# Sequence variants of a nanobody modelled against a DUF6916 domain protein

The starting design is a nanobody (VHH) that sits with its CDR3 loop along an exposed strand of the target, a DUF6916 domain-containing protein from Alphaproteobacteria. All structures here are computed, and the effect of each edit is inferred from those models rather than measured. Residues are numbered sequentially along each chain, not by an antibody scheme.

Target sequence: MYENVLPVTMEEFEPYLGRTFNVQNTDVAVELKLVEIEDSTKGRPWPRDLPKPFLMIFSGPPERILLEGLRVLHLPGGPTFQLYVIPILTHDPSSTGQQYQVVIN

Starting design: QVQLQESGGGSVQAGGSLTLSCAASGYTSSLFAMGWFRQAPGKENEGVAAITVGVGRTTYADSVKGRFTISRDNAKDTVYLRMNSLKPEDTAIYYCASSTTVFIYRIPYDYWGQGTQVTVSS

Co-folded model of the target and the binder:
């Protein structure tokens, strides 16, 4: 509705680091844990008037793999997010779960 | 569910000031953002100011920048809109709105108050 009034920033997600979100698919609930938030500018100059791009890494159960797509993630006791979630293969060798990337530009 | 109650509207002369308040109740832990919108007769609803619940980041419409200030009481679920240097063009019904859902690159406002009239006479 009002896309230009309040764009989402990395700082607004930082309080949720380590929190677990419920993916609200009507068939089966999947839990994703927010494990990493990273500034996507990599220290490059960025216009002060524009929100910085960032990415988030979520970890989920290895037995339920979410395909790439728009997902509704609900934080219990908190807000709900519609995010484009991309499964990834190459991150965090210490993890036994499936990882996902969300890119915010 | 979130319920919103505005207060503080009224009539002032041009150049005057008013402060609007909006108290949120209900399932307020789900809030991501709160904001103020206004609708003047014969015009579209427009965003005025917004603030995020977590870090308190604010945005303003160009038409009110420098004159209006949005703030939030961290201990309460209440936002304020301090309106200074009011103009007749600011005459409108002002609505408090809140968001519990964040879409890609936008924040829709899904709960709305009943509105409070602000009238600025010349």
């Amino acid at each position: 509705m009002y896309e230009n009034v309040l764009p989402v920033t990395m700082e607004e997600f930082e309080p949720y680091l380590g929190r677990t979100f419920n993916v609200q698919n009507t068939d089966v609930a999947v839990e994703l844990k927010l494990v990493e938030i990273e500034d996507s500018t990599k220290g490059r100059p960025w216009p002060r008037d524009l929100p910085k791009p960032f990415l988030m890494i979520f970890s989920g159960p290895p037995e339920r793999i979410l395909l790439e797509g728009l997902r509704v993630l609900h934080l219990p006791g908190g807000p709900t997010f519609q995010l484009y979630v991309i499964p990834i293969l190459t991150h965090d060798p210490s993890s036994t779960g499936q990882q996902y990337q969300v890119v915010i530009n | 569910q979130v319920q919103l109650q505005e207060s503080g509207g009224g009539s002032v002369q041009a150049g005057g000031s008013l402060t609007l308040s909006c108290a949120a109740s209900g399932y307020t832990s789900s809030l991501f953002a709160m904001g103020w919108f206004r609708q003047a007769p014969g015009k579209e609803n427009e965003g005025v100011a917004a603030i995020t619940v977590g870090v308190g980041r604010t945005t303003y419409a160009d038409s009110v920048k420098g004159r209006f200030t949005i703030s939030r009481d961290n201990a309460k679920d209440t936002v304020y809109l301090r309106m200074n240097s009011l103009k007749p063009e600011d005459t409108a019904i002002y609505y408090c709105a809140s968001s519990t859902t964040v879409f890609i690159y936008r924040i829709p406002y899904d709960y709305w108050g009943q509105g409070t009239q602000v009238t600025v006479s010349s």

In CDR3, binder Thr100, Val102 and Ile104 form backbone hydrogen bonds with target Thr80 and Gln82, and Val102 rests against target Val8 and Phe81. CDR2 surrounds the target's helical Glu12, which takes a hydrogen bond from binder Thr52 and a salt bridge from binder Arg57. In CDR1, Phe32 lies against target Glu12, Pro79 and Phe81, while Tyr27 and Ser29 bond to the backbone of target Gly77. This design is the first lead, and every edit below is to the binder.

(1) What the Arg106Trp and Tyr109Phe variant is predicted to do to binding, relative to the starting design, is improve it. Neither CDR3 position previously holds a steady contact. Trp106 now lies against target Val5, Leu6 and Pro7, and Phe109 covers target Asn4 to Leu6, with a backbone hydrogen bond to Asn4. The pose shifts, bringing binder Phe32 to target Tyr16 and framework Phe37 and Asn45 to target Asn4. Nonpolar rings plausibly suit this largely hydrophobic stretch, although the two edits cannot be separated. The variant becomes the current lead.

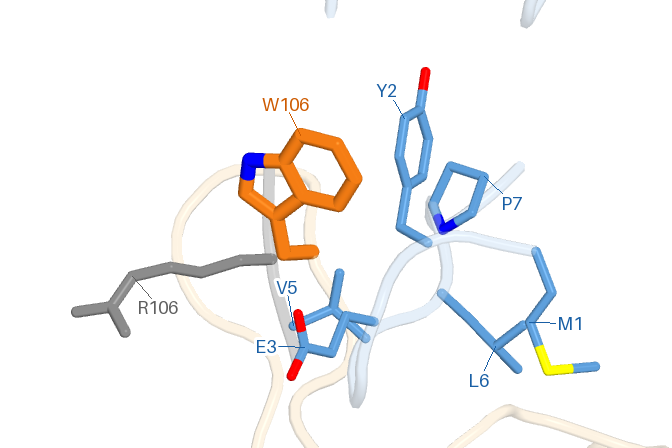
Arg106Trp is shown beside target Val5, Leu6 and Pro7, with the old side chain gray, the new one orange and target residues blue. In every panel, a dashed line is a polar contact in that particular model; only those that persist from model to model count as bonds in the text.

(2) Under Ala50Leu, the modelled interface with the target becomes weaker. Ala50 in CDR2 touches target Met1 and Leu6, whereas Leu50 keeps no steady contact. The framework contacts with target Asn4 also disappear, as does that of binder Phe32 with target Tyr16. The site probably has too little room for leucine, and Ala50 stays.

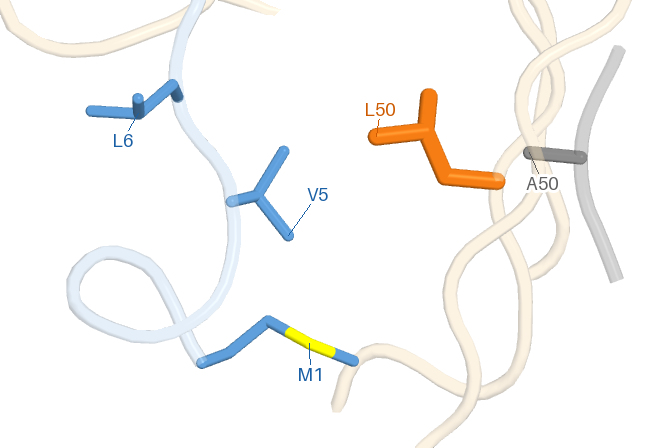
Ala50Leu is shown with target Met1, Val5 and Leu6.

(3) The predicted interaction between the target and the Tyr105Phe and Ile107Val variant suffers badly. In the current lead, these CDR3 residues form backbone hydrogen bonds with target Val8 and Leu6, respectively, and Ile107 covers target Leu6 to Val8. The edits remove only a hydroxyl and a methyl group, yet no reliable complex emerges to show which matters. Both are dropped.

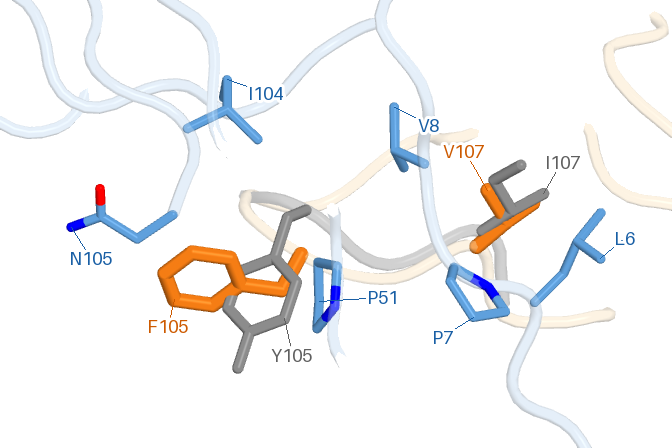
Tyr105Phe and Ile107Val are shown with target Leu6 to Val8, Pro51, Ile104 and Asn105.

(4) Introduce Thr59Arg and Ile107Leu, and the prediction is a steep decline in binding. Thr59 in CDR2 ordinarily touches target Met1 and Leu6, and the variant has no dependable pose. Leucine matches isoleucine in size but branches differently, which may spoil the fit against target Leu6 to Val8. The bulky arginine could also contribute. The current lead stands.

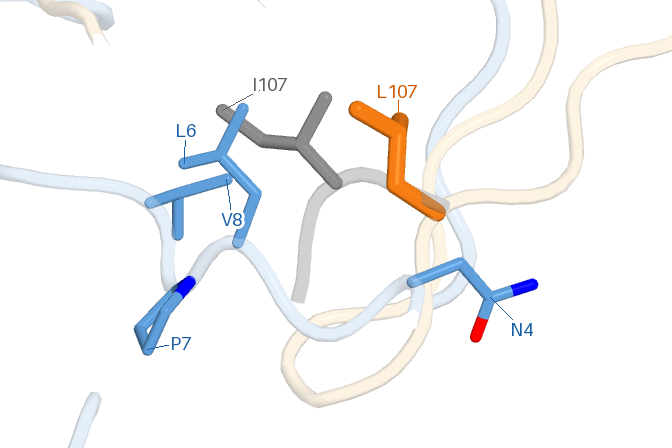
Ile107Leu is shown with target Asn4, Leu6, Pro7 and Val8.

(5) What Ser30Leu with Tyr105Trp does to predicted binding is essentially nothing. Ser30 in CDR1 only grazes target Gly77 to Pro79, and Leu30 settles against Gly78. Trp105 retains the tyrosine's backbone bond to target Val8 and its contact with target Ile104. Both positions appear to have spare room, but neither edit is kept.

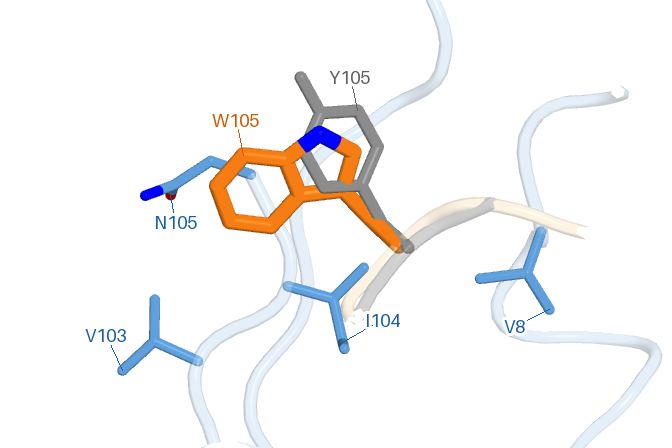
Tyr105Trp is shown with target Val8, Val103, Ile104 and Asn105.

(6) Under Ser30Ala and Arg57Lys, the interface is expected to become much weaker. The model cannot place this variant with confidence. Ser30 is peripheral, whereas Arg57 bonds to the backbone of target Pro7, lies against target Thr9 and forms the salt bridge with target Glu12. Lysine keeps the charge but lacks the broad guanidinium group that can serve several partners, making it the likelier cause. The edits are discarded.

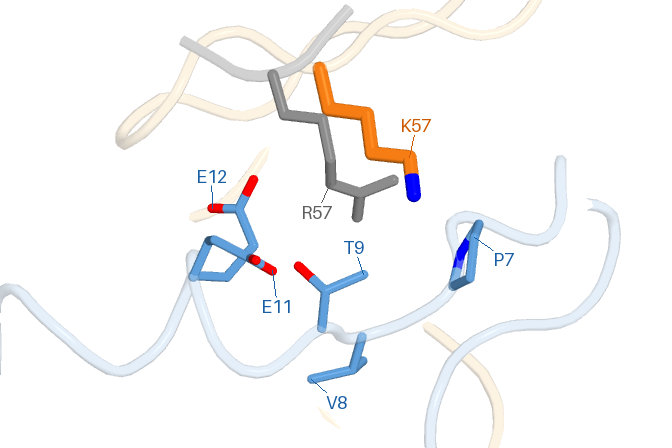
Arg57Lys is shown with target Pro7, Val8, Thr9, Glu11 and Glu12.

(7) The computed interaction between the target and the Thr59Asp and Ile107Val variant suffers severely. Again no reliable pose results. Aspartate puts a short, charged side chain where threonine meets the nonpolar target Met1 and Leu6, and valine offers less surface to the same part of the target. Either could be responsible, and neither is carried forward.

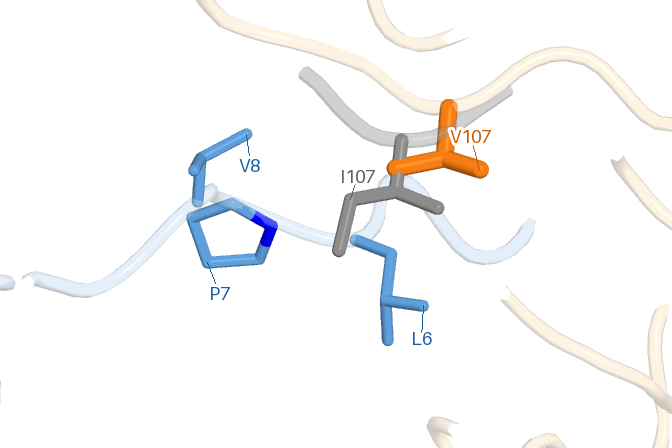
Ile107Val is shown with target Leu6, Pro7 and Val8.

(8) Introduce Phe32Tyr and Ile107Val, and the result is a decline in predicted binding. Tyr32 keeps target Glu12, Pro79 and Phe81 but loses Val8 and Tyr16. Val107 reaches only target Leu6 and lacks the former backbone bond, and binder Tyr105 loses its bond to target Val8. Pairing with the target's N-terminal strand thus seems to loosen, despite new contacts elsewhere. Because a pose survives, Val107 does not always abolish it. The current lead is retained.

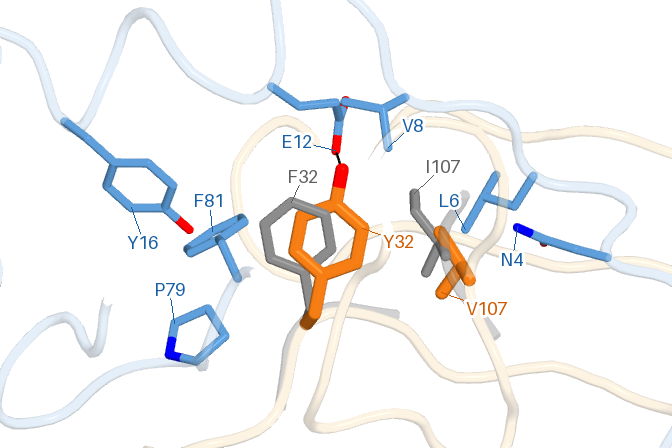
Phe32Tyr and Ile107Val are shown with target Asn4, Leu6, Val8, Glu12, Tyr16, Pro79 and Phe81.

(9) What the Ser29Trp and Thr52His variant is expected to do to binding is reduce it sharply. The edits remove the hydroxyls of two residues that bond to target Gly77 and Glu12, respectively, and no trustworthy complex is obtained. Histidine may crowd the polar cluster around Glu12, or tryptophan may not fit beside the target loop. Both are set aside.

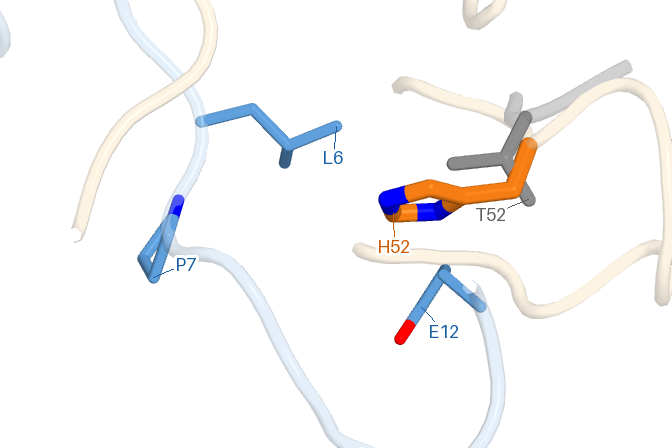
Thr52His is shown with target Leu6, Pro7 and Glu12.

(10) Under Ser29Ala and Phe103Val, the modelled interface becomes neither stronger nor weaker. Ala29 gives up the hydrogen bond to target Gly77, and Val103 in CDR3 merely brushes target Gln82, where the phenylalanine rested. Both contacts therefore look dispensable. The current lead is unchanged.

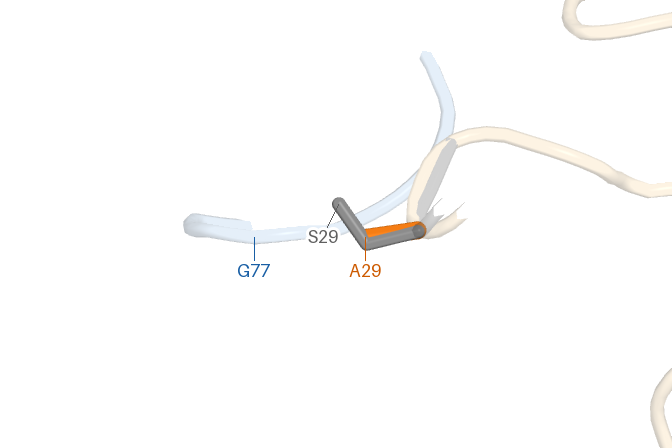
Ser29Ala is shown with target Gly77.

(11) The predicted interaction between the target and the Val55Arg variant suffers greatly. Val55 in CDR2 fits against Glu11, Glu12 and Pro15 of the target helix. Although the glutamates might seem to invite a positive charge, arginine leaves no credible pose. Compact packing appears to count for more here than charge, and Val55 stays.

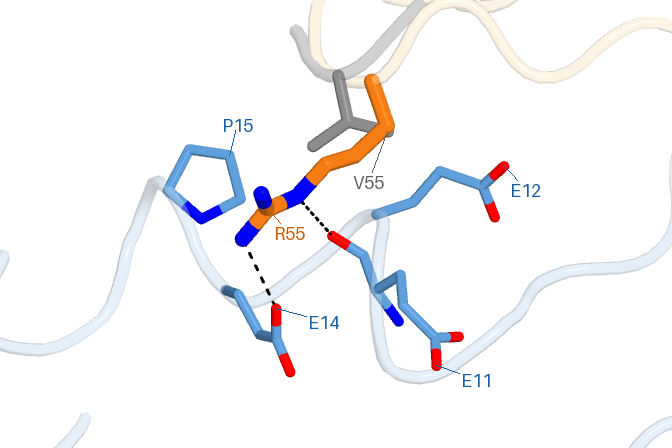
Val55Arg is shown with target Glu11, Glu12, Glu14 and Pro15.

(12) Introduce Gly54Pro, and the prediction is an improvement in binding. Gly54 has no steady contact, whereas Pro54 meets target Pro15. The ring adds nonpolar surface against the helix and may also stiffen CDR2 in a suitable shape. The edit enters the current lead.

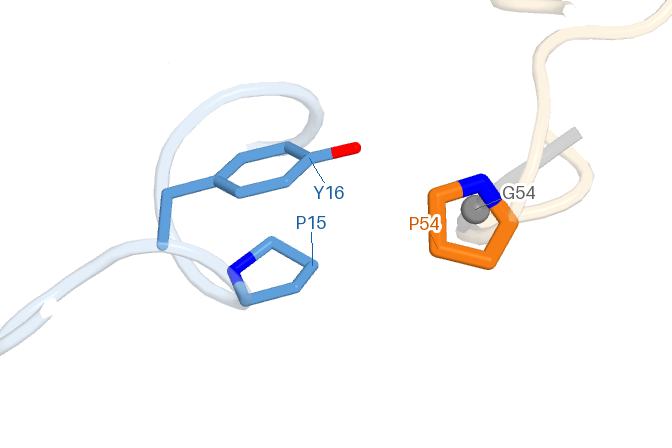
Gly54Pro is shown with target Pro15 and Tyr16.

(13) What Thr101Gly with Pro108Leu does to computed binding is improve it. Both CDR3 positions only skim the target before and after, 101 near target Thr80 and 108 near target Asn4 and Val5. Binder Val102 gains contacts with target Val8 and Phe13, while binder Phe32 loses Val8 and binder Ala50 and Phe109 lose target Leu6. A more flexible loop may seat Val102 better, but the contacts do not settle the cause. Both edits are carried forward.

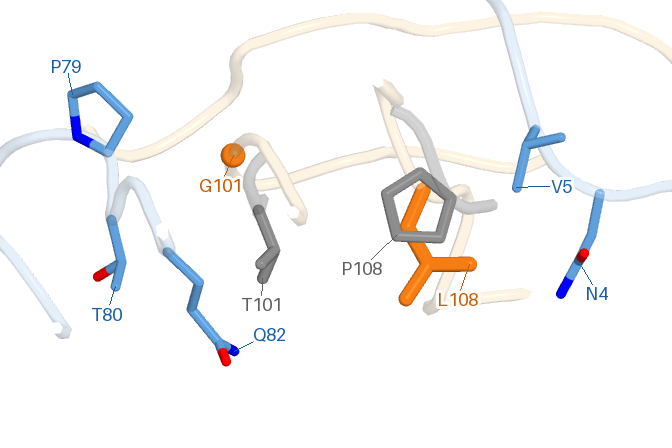
Thr101Gly and Pro108Leu are shown with target Asn4, Val5, Pro79, Thr80 and Gln82.

(14) Under Ile104Val, the predicted interface is about as strong as before. In the current lead, binder Ile104 engages the target through a backbone bond to Gln82, which valine preserves. The extra methyl group apparently matters little, and the edit is not adopted.

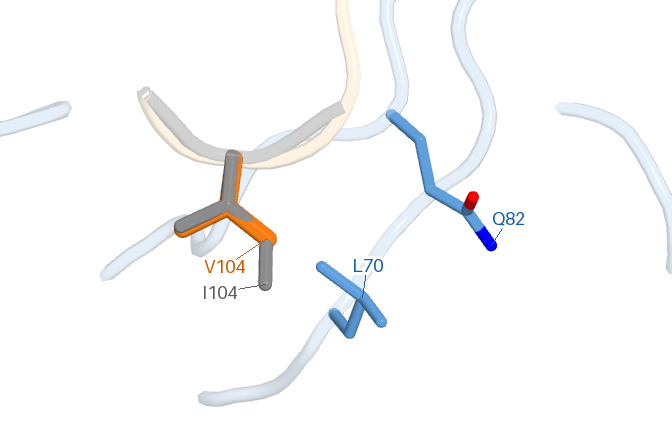
Ile104Val is shown with target Leu70 and Gln82.

(15) The modelled interaction between the target and the Phe32Tyr and Ile104Ser variant suffers. Tyr32 keeps the phenylalanine's contacts and adds a hydrogen bond to the backbone of target Glu12, while Ser104 still pairs with target Gln82. These contacts do not explain the decline. Burying a hydroxyl at 32 may be costly, or serine may support the strand less well than isoleucine or valine. Neither edit is kept.

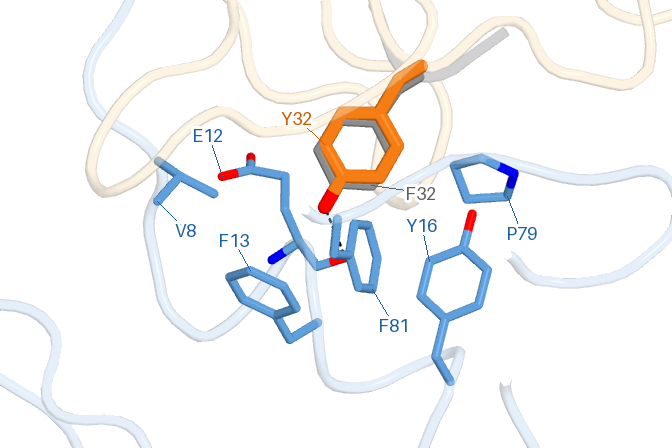
Phe32Tyr is shown with target Val8, Glu12, Phe13, Tyr16, Pro79 and Phe81.

(16) Introduce Val102Ile and Phe109Tyr, and what follows is a large decline in predicted binding. Ile102 keeps its backbone bonds but trades target Val8 for Leu83. Tyr109 still touches target Asn4 but loses the backbone bond to it and the contact with target Val5. Both changes suggest a poorer fit to the N-terminal strand, though their shares are unknown. The current lead stands.

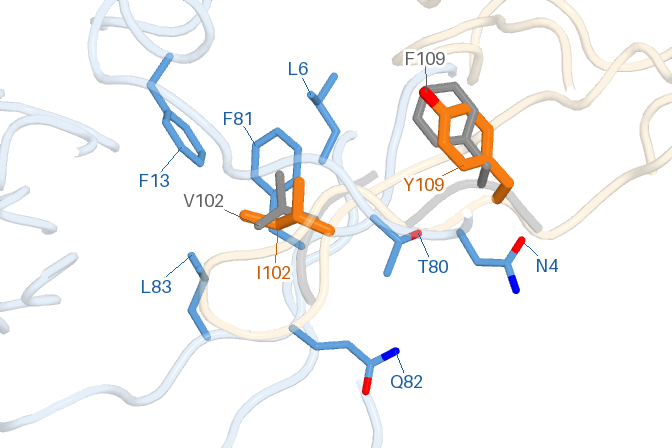
Val102Ile and Phe109Tyr are shown with target Asn4, Leu6, Phe13 and Thr80 to Leu83.

(17) What the Tyr105Arg and Leu108Pro variant is predicted to do to binding is improve it. Arg105 keeps the backbone bond to target Val8 and the contact with target Ile104. It adds hydrogen bonds to the backbones of target Val8 and the C-terminal Asn105, and reaches target Pro51. The restored Pro108 remains marginal, and binder Pro54 loses target Pro15. Arginine's reach may help, but its effect is not isolated. This variant becomes the current lead.

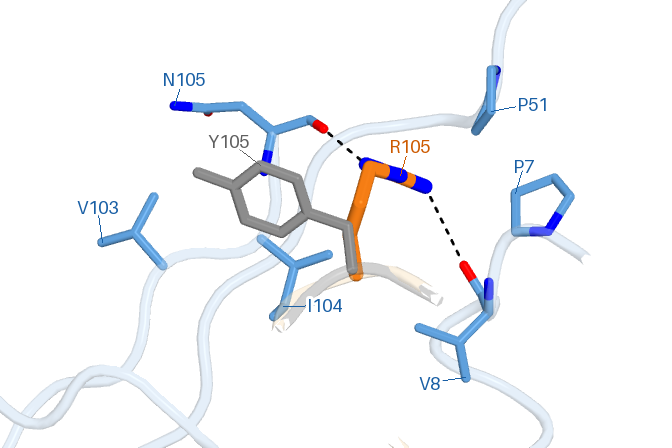
Tyr105Arg is shown with target Pro7, Val8, Pro51 and Val103 to Asn105.

(18) Under Thr59Lys and Arg105Lys, the interface is expected to become neither stronger nor weaker. Lys59 touches target Leu6 as threonine does, so a long, charged side chain can fit there. Lys105 keeps only the backbone bond to target Val8, and binder Pro54 regains target Pro15. Arginine's additional contacts thus seem nonessential, unless the other changes compensate. The edits are not adopted.

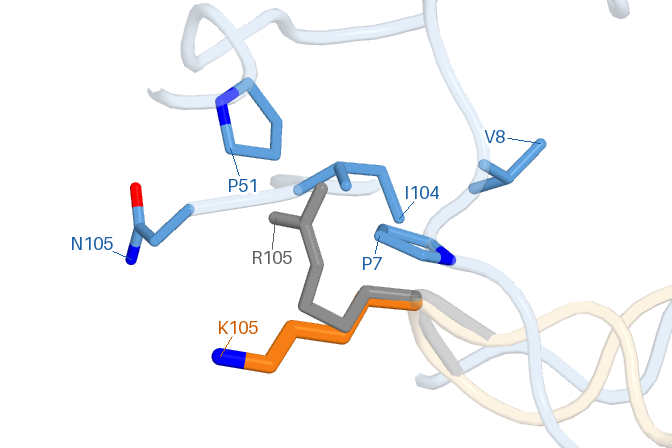
Arg105Lys is shown with target Pro7, Val8, Pro51, Ile104 and Asn105.

The best design overall is variant 17, which differs from the start by Gly54Pro, Thr101Gly, Tyr105Arg, Arg106Trp and Tyr109Phe. It is predicted to bind far better than the starting design, and its interface is modelled with confidence.

Final design: QVQLQESGGGSVQAGGSLTLSCAASGYTSSLFAMGWFRQAPGKENEGVAAITVPVGRTTYADSVKGRFTISRDNAKDTVYLRMNSLKPEDTAIYYCASSTGVFIRWIPFDYWGQGTQVTVSS

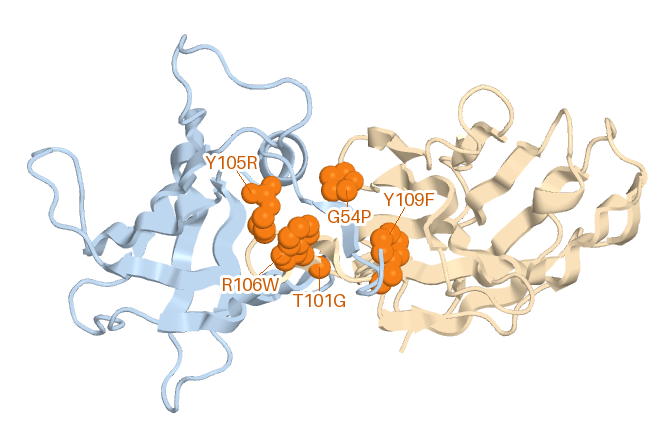
The final complex is shown with the target pale blue, the binder pale orange and the side chains that differ from the start as orange spheres.

The predictions favor a binder whose CDR3 makes backbone bonds with two target segments, Thr80 to Gln82 and Asn4 to Val8. The preferred CDR3 places Val102 against target Val8, Phe13 and Phe81, and lays hydrophobic Trp106, Ile107 and Phe109 along the N-terminal strand. It also carries Gly101, arginine or lysine at 105, and isoleucine or valine at 104. At the target helix, the models favor compact Pro54 and Val55 and a plain aromatic Phe32, with Thr52 and Arg57 supplying polar partners for target Glu12. Binder positions 29, 30 and 103 tolerate some substitution.

The clearest changes to avoid, each tested alone, are leucine at binder position 50 and arginine at 55. Every variant that replaces Ile107 or Phe32 also has weaker predicted binding, as do those that alter Thr52, Arg57 or Val102 or return Phe109 to tyrosine. That evidence comes from paired edits, but it suggests that even conservative substitutions are risky at these positions.